# A minibinder against a DUF4145 domain

The binder covers a mostly helical face of a DUF4145 domain-containing protein from Mycobacteriales. A nonpolar strip runs along this face, with charged residues at its edges and a loop bearing a phenylalanine beside it. The structures and outcomes described here all come from computer prediction, and none was measured at the bench.

Target: MRGDQLQWHPSVTETASYPDVPGHIAEAATEAYECDSDQHYRAAIMLARAVIEATAKDKGITTGTLYDKIEALATAGLIRAMIRDAAHGVRELGNEMAHGDFVDPISAEESQLVIRLMGEILNDVYQSPAAVAQAQQAAQARRQGGQQ

Starting design, a 94-residue minibinder: MRRRLSREALEAIARRLRDYASRTDDPEEMYLLAERPGVSLEEAIEEYVRSGGDLEDLLLMVRAARFLNPANITEADERAIEELRELAREARRR

In silico complex, binder last:
């Protein structure tokens, strides 16, 4: 037996893209996804939470706790109530890890949940509105004359 | 010996992680990276590193903290990051 197929060869890091998200935020979100894919779960969670903070800041929400910022995003109509509840789940998961040392393990499931919820927030704040705006532009152009 | 960060690096890393915690400013979030009774964050980082902790994860955590506050990066922070990066690289070669 040759051992080359029996040795575990790590696949390349899985990655994600976040179109219509501001570049610096999209880059951080991609990095968070890659951290999770590489099993660097604590870093993935930390970076995903920082992405939520940066999203709030980008929308002019610069004060208050993370709780207050999530609520302000929802009040501004930038995230749906279900996504607000999911964003608080992300925040609360971090609170459960708050025993203040590095010895408590972070599960893959916890990290994957946080990464998925980050993606839902970015979709609500940036990607879905961009798609709606594009559809509205197309419909408006047809109504205004249908002729170029 | 090989899995040791200098005192200066431990202090810089701890400062960055405390800064991250303070910027999220939810009291429960402050616990995420905060000192527990009887153990400083520097001591927790030191033990994590010495006991075979995930050095790449730690490096990436420091980078996450820099994302929130890039203007606060000092020369000591850069030296600590490079020291950690080198240690992580050496651990991967083994």
């Amino acid at each position: 037996m040759r051992g080359d197929q029996l040795q575990w060869h790590p696949s390349v890091t899985e990655t994600a893209s976040y179109p219509d998200v501001p570049g610096h935020i999209a880059e951080a979100a991609t990095e968070a996804y890659e951290c999770d894919s590489d099993q660097h779960y604590r870093a993935a969670i930390m970076l995903a939470r920082a992405v939520i903070e940066a999203t709030a800041k980008d929308k002019g929400i610069t004060t208050g706790t993370l709780y207050d910022k999530i609520e302000a995003l929802a009040t501004a109509g930038l995230i749906r109530a279900m996504i607000r509840d999911a964003a608080h789940g992300v925040r609360e998961l971090g609170n459960e890890m708050a025993h203040g040392d590095f010895v408590d393990p972070i599960s893959a499931e916890e990290s994957q949940l946080v990464i998925r919820l980050m993606g839902e927030i970015l979709n609500d704040v940036y990607q879905s509105p961009a798609a709606v705006a594009q559809a509205q532009q197309a419909a408006q152009a047809r109504r205004q004359g249908g002729q170029q | 010996m090989r899995r040791r960060l200098s005192r200066e690096a431990l202090e810089a890393i701890a400062r960055r992680l405390r800064d991250y915690a303070s910027r999220t400013d939810d009291p429960e979030e402050m616990y995420l990276l905060a000192e527990r009774p009887g153990v400083s964050l520097e001591e927790a980082i030191e033990e994590y590193v010495r006991s075979g902790g995930d050095l790449e994860d730690l490096l990436l955590m420091v980078r996450a903290a820099r994302f929130l506050n890039p203007a606060n990066i000092t020369e000591a922070d850069e030296r600590a990051i490079e020291e950690l990066r080198e240690l992580a690289r050496e651990a991967r070669r083994r």

Binder helix 3 lies across the target's A43, M46, L47 and A50, and helix 2 packs against the target's F102. The long loop after binder helix 1 runs past the target's R49, R91 and D101. Each mutant is made from the best design so far and compared with it. Mutated residues always belong to the binder.

## The long loop and the face of helix 3

The first mutant combines T24->D, A44->P and F67->M. Loop residue T24 makes a backbone hydrogen bond with the target's L66, A44 in helix 2 touches F102, and F67 in helix 3 rests on A28, L47, A50 and A54. Together the mutations are predicted to destabilize the complex. The binder shifts, D24 forms a salt bridge with the target's R91, and P44 still touches F102, but M67 keeps only A28. Losing the ring's broad packing may contribute, as may a proline within a helix.

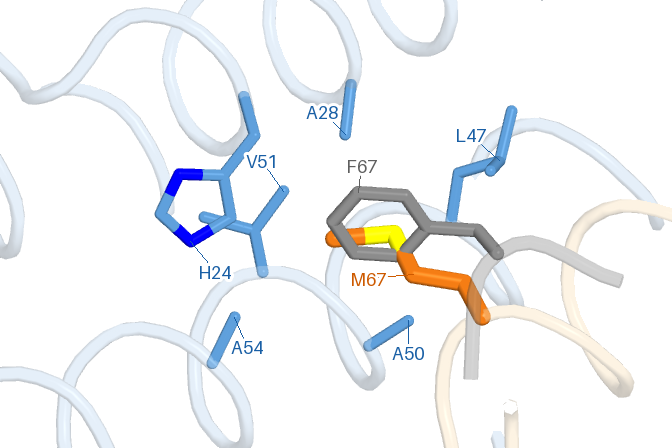
F67->M near target A28, L47, A50 and A54, with the old side chain gray, the new one orange and target residues blue. Here and below, any dashes link polar atoms that lie close in one sampled model; a bond that most other predictions lack is treated as absent in the text.

Next come L32->Y, L33->V and D57->Y. In the loop, L32 only grazes the target around R42 and M46, while L33 packs against M46. D57 in helix 3 lies against the target's H40 and hydrogen bonds to the backbone of A43. This mutant is predicted to destabilize the complex severely. The model cannot place it reliably, so there are no new contacts to read, and any of the mutations could be responsible.

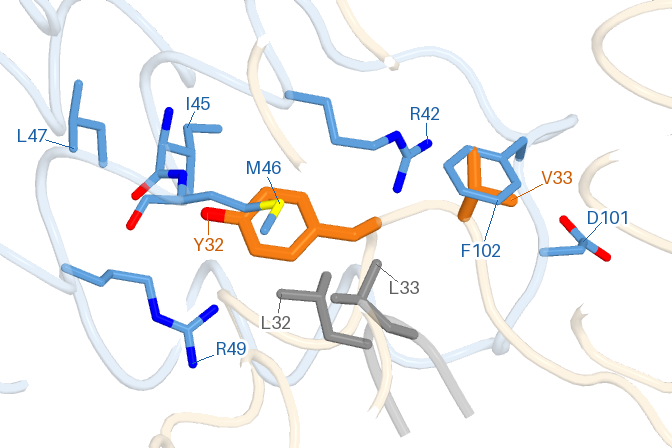
L32->Y and L33->V overlaid on the starting pose, near target R42, M46, R49 and F102.

M61->E and A64->S change the middle of helix 3. M61 sits among the target's R42, A43, M46 and F102, and A64 against M46 and L47. The prediction is a large destabilization, with no dependable binding pose. Both mutations put polar groups against a largely nonpolar surface, where they would probably give up water without finding good partners.

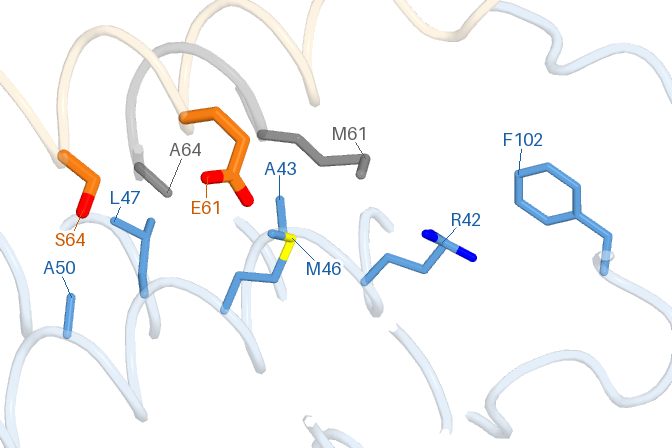
M61->E and A64->S with target R42, A43, M46, L47 and F102.

## The end of helix 1 and the H40 patch

R23->E reverses a charge in helix 1, at a residue that only brushes the target's E53 and K69. It is predicted to destabilize the complex. E23 remains just as peripheral, and the binder's A34 gains contact with F102. Weak repulsion from E53 is conceivable, but the contacts do not explain the result.

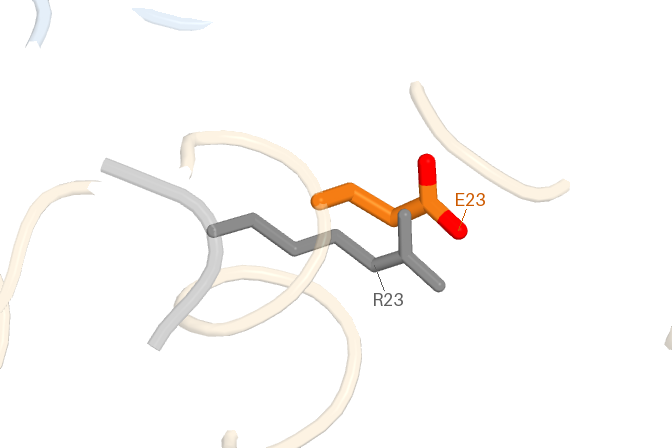
R23->E, with no target residue near enough to be drawn.

D57->Y is now tested alone, replacing the aspartate that meets the target's H40 and the backbone of A43. A strong destabilization is predicted, and no reliable pose emerges. This mutation could by itself account for the earlier triple mutant, which leaves L32->Y and L33->V unjudged. The target's Y41, R42 and A43 begin a helix, where free backbone NH groups typically welcome a carboxylate. A bulky, uncharged ring is probably a poor substitute.

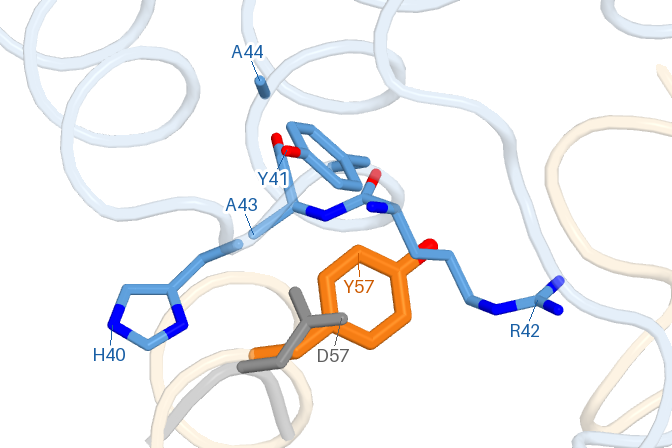
D57->Y overlaid on the starting pose, beside target H40, Y41, R42 and A43.

## Along helix 3

L60->R is paired with F67->I. L60 covers the target's C35, H40 and A43, and F67 covers the patch around L47 and A50. The pair is predicted to make the complex less stable. R60 keeps C35 and H40 and adds a salt bridge to D38, while the binder's D57 gains a hydrogen bond to the backbone of R42. I67, however, has no lasting contact with the target. The shorter, branched side chain apparently cannot reach the patch, which may outweigh the polar gains.

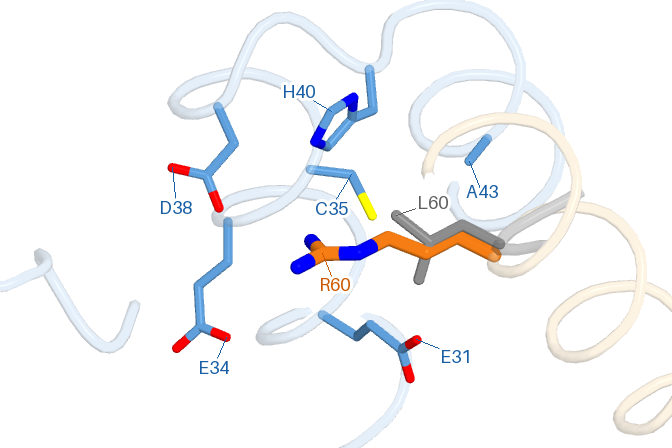
L60->R among target C35, D38, H40 and A43.

Another mutant combines Y31->L, L60->R and M61->D. Y31 in the loop just skims the target's G100, L60 lies on C35, H40 and A43, and M61 fills the space between R42, A43, M46 and F102. The complex is predicted to be greatly destabilized, and the binder's placement becomes uncertain. This is again an acid at position 61, so burying a charge is a reasonable suspect, though neither mutant isolates it.

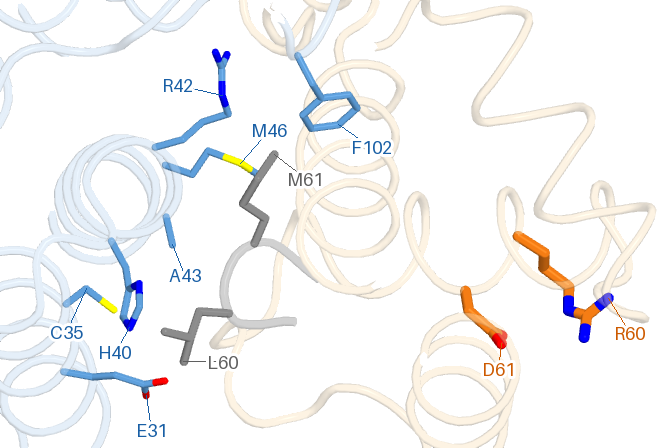
L60->R and M61->D overlaid on the starting pose, near target C35, H40, M46 and F102.

L32->E, L60->I and F67->Y follow. L32 lies at the fringe of the contact near the target's M46 and R49, L60 packs against C35, H40 and A43, and F67 rests on the nonpolar patch. These mutations are predicted to destabilize the complex sharply, leaving no trustworthy pose. A tyrosine hydroxyl may fit that patch poorly, but the new charge at 32 or the branching at 60 could matter as much.

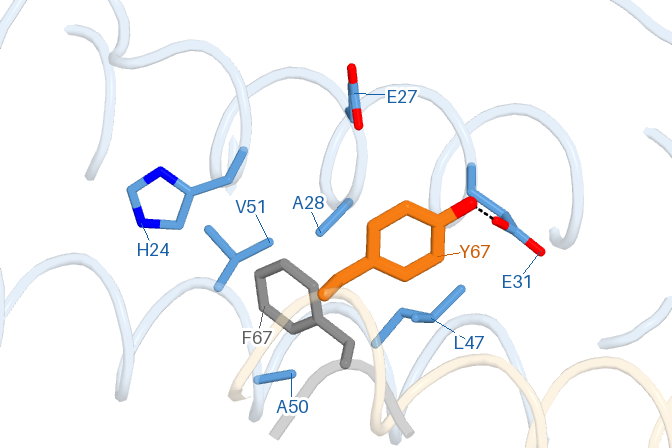
F67->Y with target H24, A28, L47, A50 and V51.

## The long loop and its neighbors

T24->S and Y31->L remove a methyl group from the residue whose backbone bonds to the target's L66, and an aromatic ring from the residue near G100. The predicted destabilization is large, and the model settles on no pose. The original contacts do not explain so large an effect. One possibility is that these side chains help shape the loop.

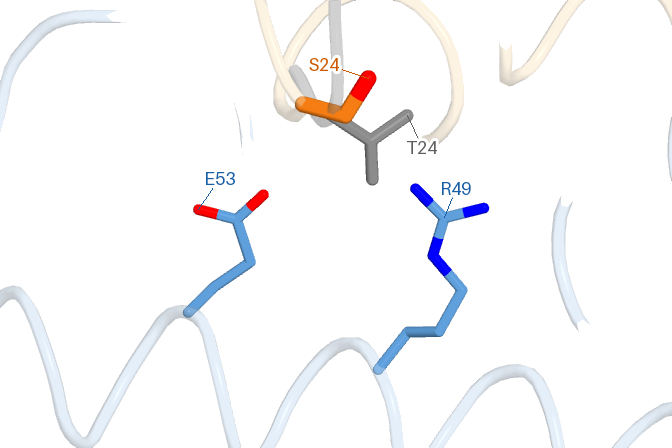
T24->S near target R49 and E53.

The next mutant carries L17->I, T24->Q and E28->T. L17 in helix 1 lightly touches the target's M46 and F102, T24 has its backbone bond to L66, and E28 has no steady partner. The combination is predicted to destabilize the complex. Its pose is uncertain, so the cause cannot be traced, although it is another unfavorable mutant that replaces T24.

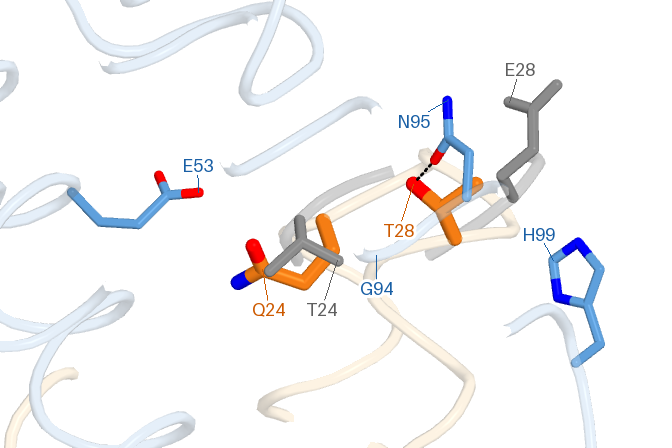
T24->Q and E28->T near target E53, G94, N95 and H99.

E28->D and Y31->H in the loop come with E86->R in helix 4. Neither glutamate holds a steady contact with the target, and Y31 only skims G100. This mutant is predicted to stabilize the complex, and it becomes the best design so far. H31 packs against the target's H99, while D28 and R86 make no lasting contact. The binder's L32 gains a backbone hydrogen bond to R42, and F67 extends to V51. A smaller, polar ring may let the loop seat more closely, but the credit cannot be divided among the mutations.

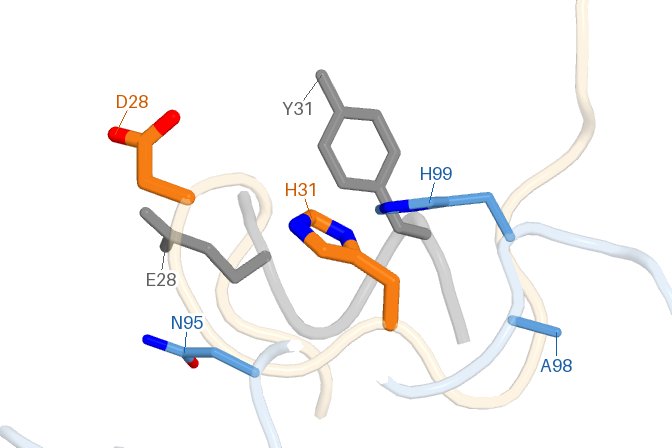
Y31->H and E28->D beside target N95, A98 and H99.

On this new background, T24->A and D26->E are tried. T24 now packs against the target's E53, and D26 forms a salt bridge with R91. The model predicts a much less stable complex. A24 hardly reaches E53, and E26 loses R91 despite keeping its charge. The salt bridge from binder D25 to target R49 and the backbone bond from L32 to R42 also disappear. The loop seems to depend on side chains of the right length and shape.

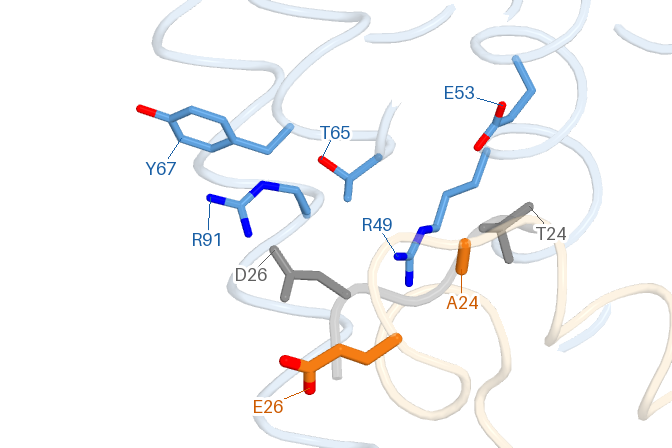
T24->A and D26->E with target R49, E53, Y67 and R91.

## Around the target's H40 and D38

D57->E lengthens the acid that touches the target's H40 and bonds to the backbone of A43. It is predicted to stabilize the complex and is carried forward. E57 packs against H40 and A43 and hydrogen bonds to the backbone of Y41, R42 and A43. The extra methylene probably lets the carboxylate cap the start of the target helix more fully. The gain comes even though the T24 contact with E53 and the D25 salt bridge with R49 are lost.

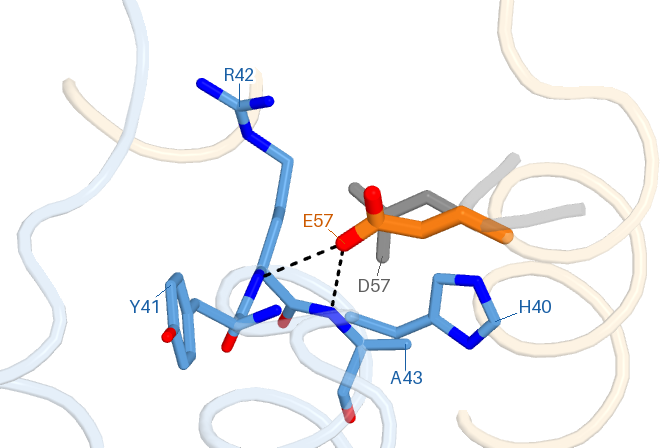
D57->E at target H40, Y41, R42 and A43.

A34->I, L60->R and F67->A are then combined. A34 in the loop lies against the target's G100 and D101, L60 against C35 and H40, and F67 spans H24, A28, L47, A50, V51 and A54. A severe destabilization is predicted, with no credible pose. Alanine would leave most of the F67 patch uncovered, and isoleucine may crowd the target's loop.

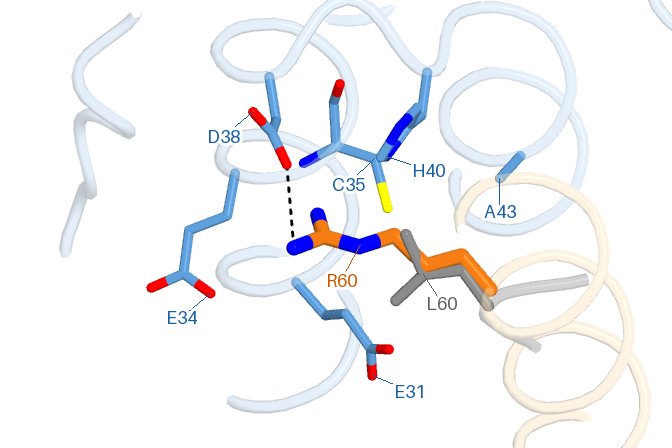
L60->R near target C35, D38, H40 and A43.

R23->E, E56->Q and L60->R form the next mutant. R23 is at the margin near the target's E53 and K69, E56 in helix 3 touches H40, and L60 touches C35 and H40. Together they are predicted to stabilize the complex, and all are kept. R60 retains the leucine's packing and adds a salt bridge to D38 and a hydrogen bond to H40. Q56 stays on H40, the binder's D54 now packs there too, and E23 remains marginal.

The richer contact around H40 is a plausible cause. It also suggests that the earlier L60->R mutants suffered from their other mutations, which included a change to M61 or F67 each time. R23->E was unfavorable alone in the starting design, so it may simply be tolerated here.

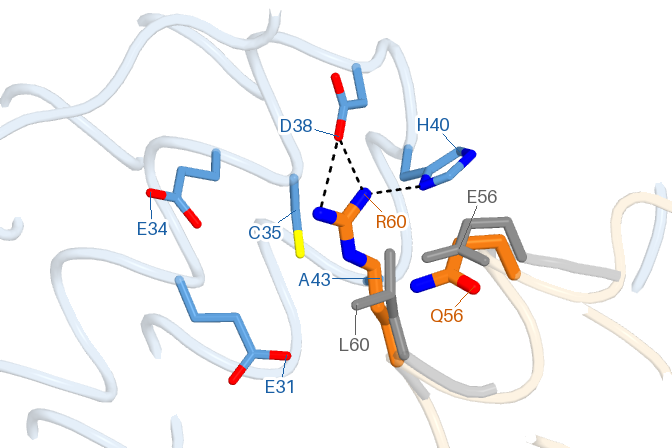
L60->R and E56->Q with target C35, D38, H40 and A43.

E35->P is paired with R60->E. Loop residue E35 brushes the target's G100 and D101, while R60 packs on C35 and H40, bonds to H40 and pairs with D38. The mutant is predicted to stabilize the complex and becomes the best design so far. E60 keeps the packing and the H40 hydrogen bond, but now sits near the like charge of D38, so that salt bridge appears dispensable.

P35 touches the target only lightly, yet the loop around it gains contacts: E29 with the target's Y67, L32 with I106, and the backbone of R36 with D101. Proline may stiffen the loop, and it removes an acid near D101. Neither mutation is tested alone, so E60 could be either a help or a tolerated cost.

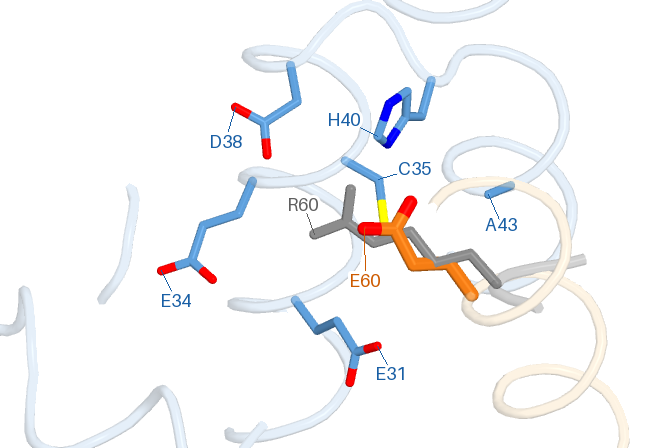
R60->E among target C35, D38, H40 and A43.

## The whole interface

This last mutant is the best design overall. It carries R23->E, E28->D, Y31->H, E35->P, E56->Q, D57->E, L60->E and E86->R. Its interface is modelled with confidence, and its complex is predicted to be far more stable than the starting one.

Final design: MRRRLSREALEAIARRLRDYASETDDPDEMHLLAPRPGVSLEEAIEEYVRSGGDLQELLEMVRAARFLNPANITEADERAIEELRRLAREARRR

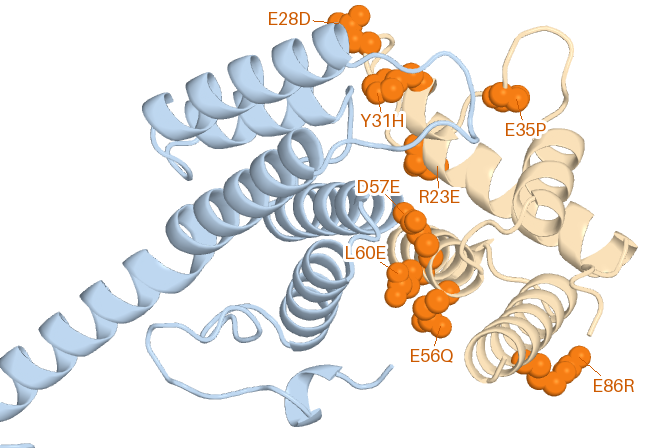
The final complex, with the target pale blue, the binder pale orange and side chains that differ from the start shown as orange spheres.

The predictions favor a nonpolar center. Binder M61 and A64 cover the target's M46 and its neighbors, F67 spreads over the patch around L47 and A50, and L33, L41, A44, I45 and Y48 gather around the target's F102. Every mutant that made 61 acidic or replaced F67 fared worse, though always alongside other mutations.

The clearest single preference is for glutamate at binder position 57, long enough to reach the backbone of the target's Y41, R42 and A43. Tyrosine there is strongly disfavored. Position 60 accommodates long polar side chains of either charge that pack on C35 and bond to H40.

In the long loop, the predictions favor keeping T24, with the short acids D26 and D28 facing the target's R91, E29 facing R49, and R36 facing D101. Histidine at 31 and proline at 35 belong to favorable combinations, whereas leucine at 31 appears only in unfavorable ones. The modelled complexes argue against adding polar groups to the center, shrinking the ring at 67, or assuming that a conservative swap in the loop is harmless.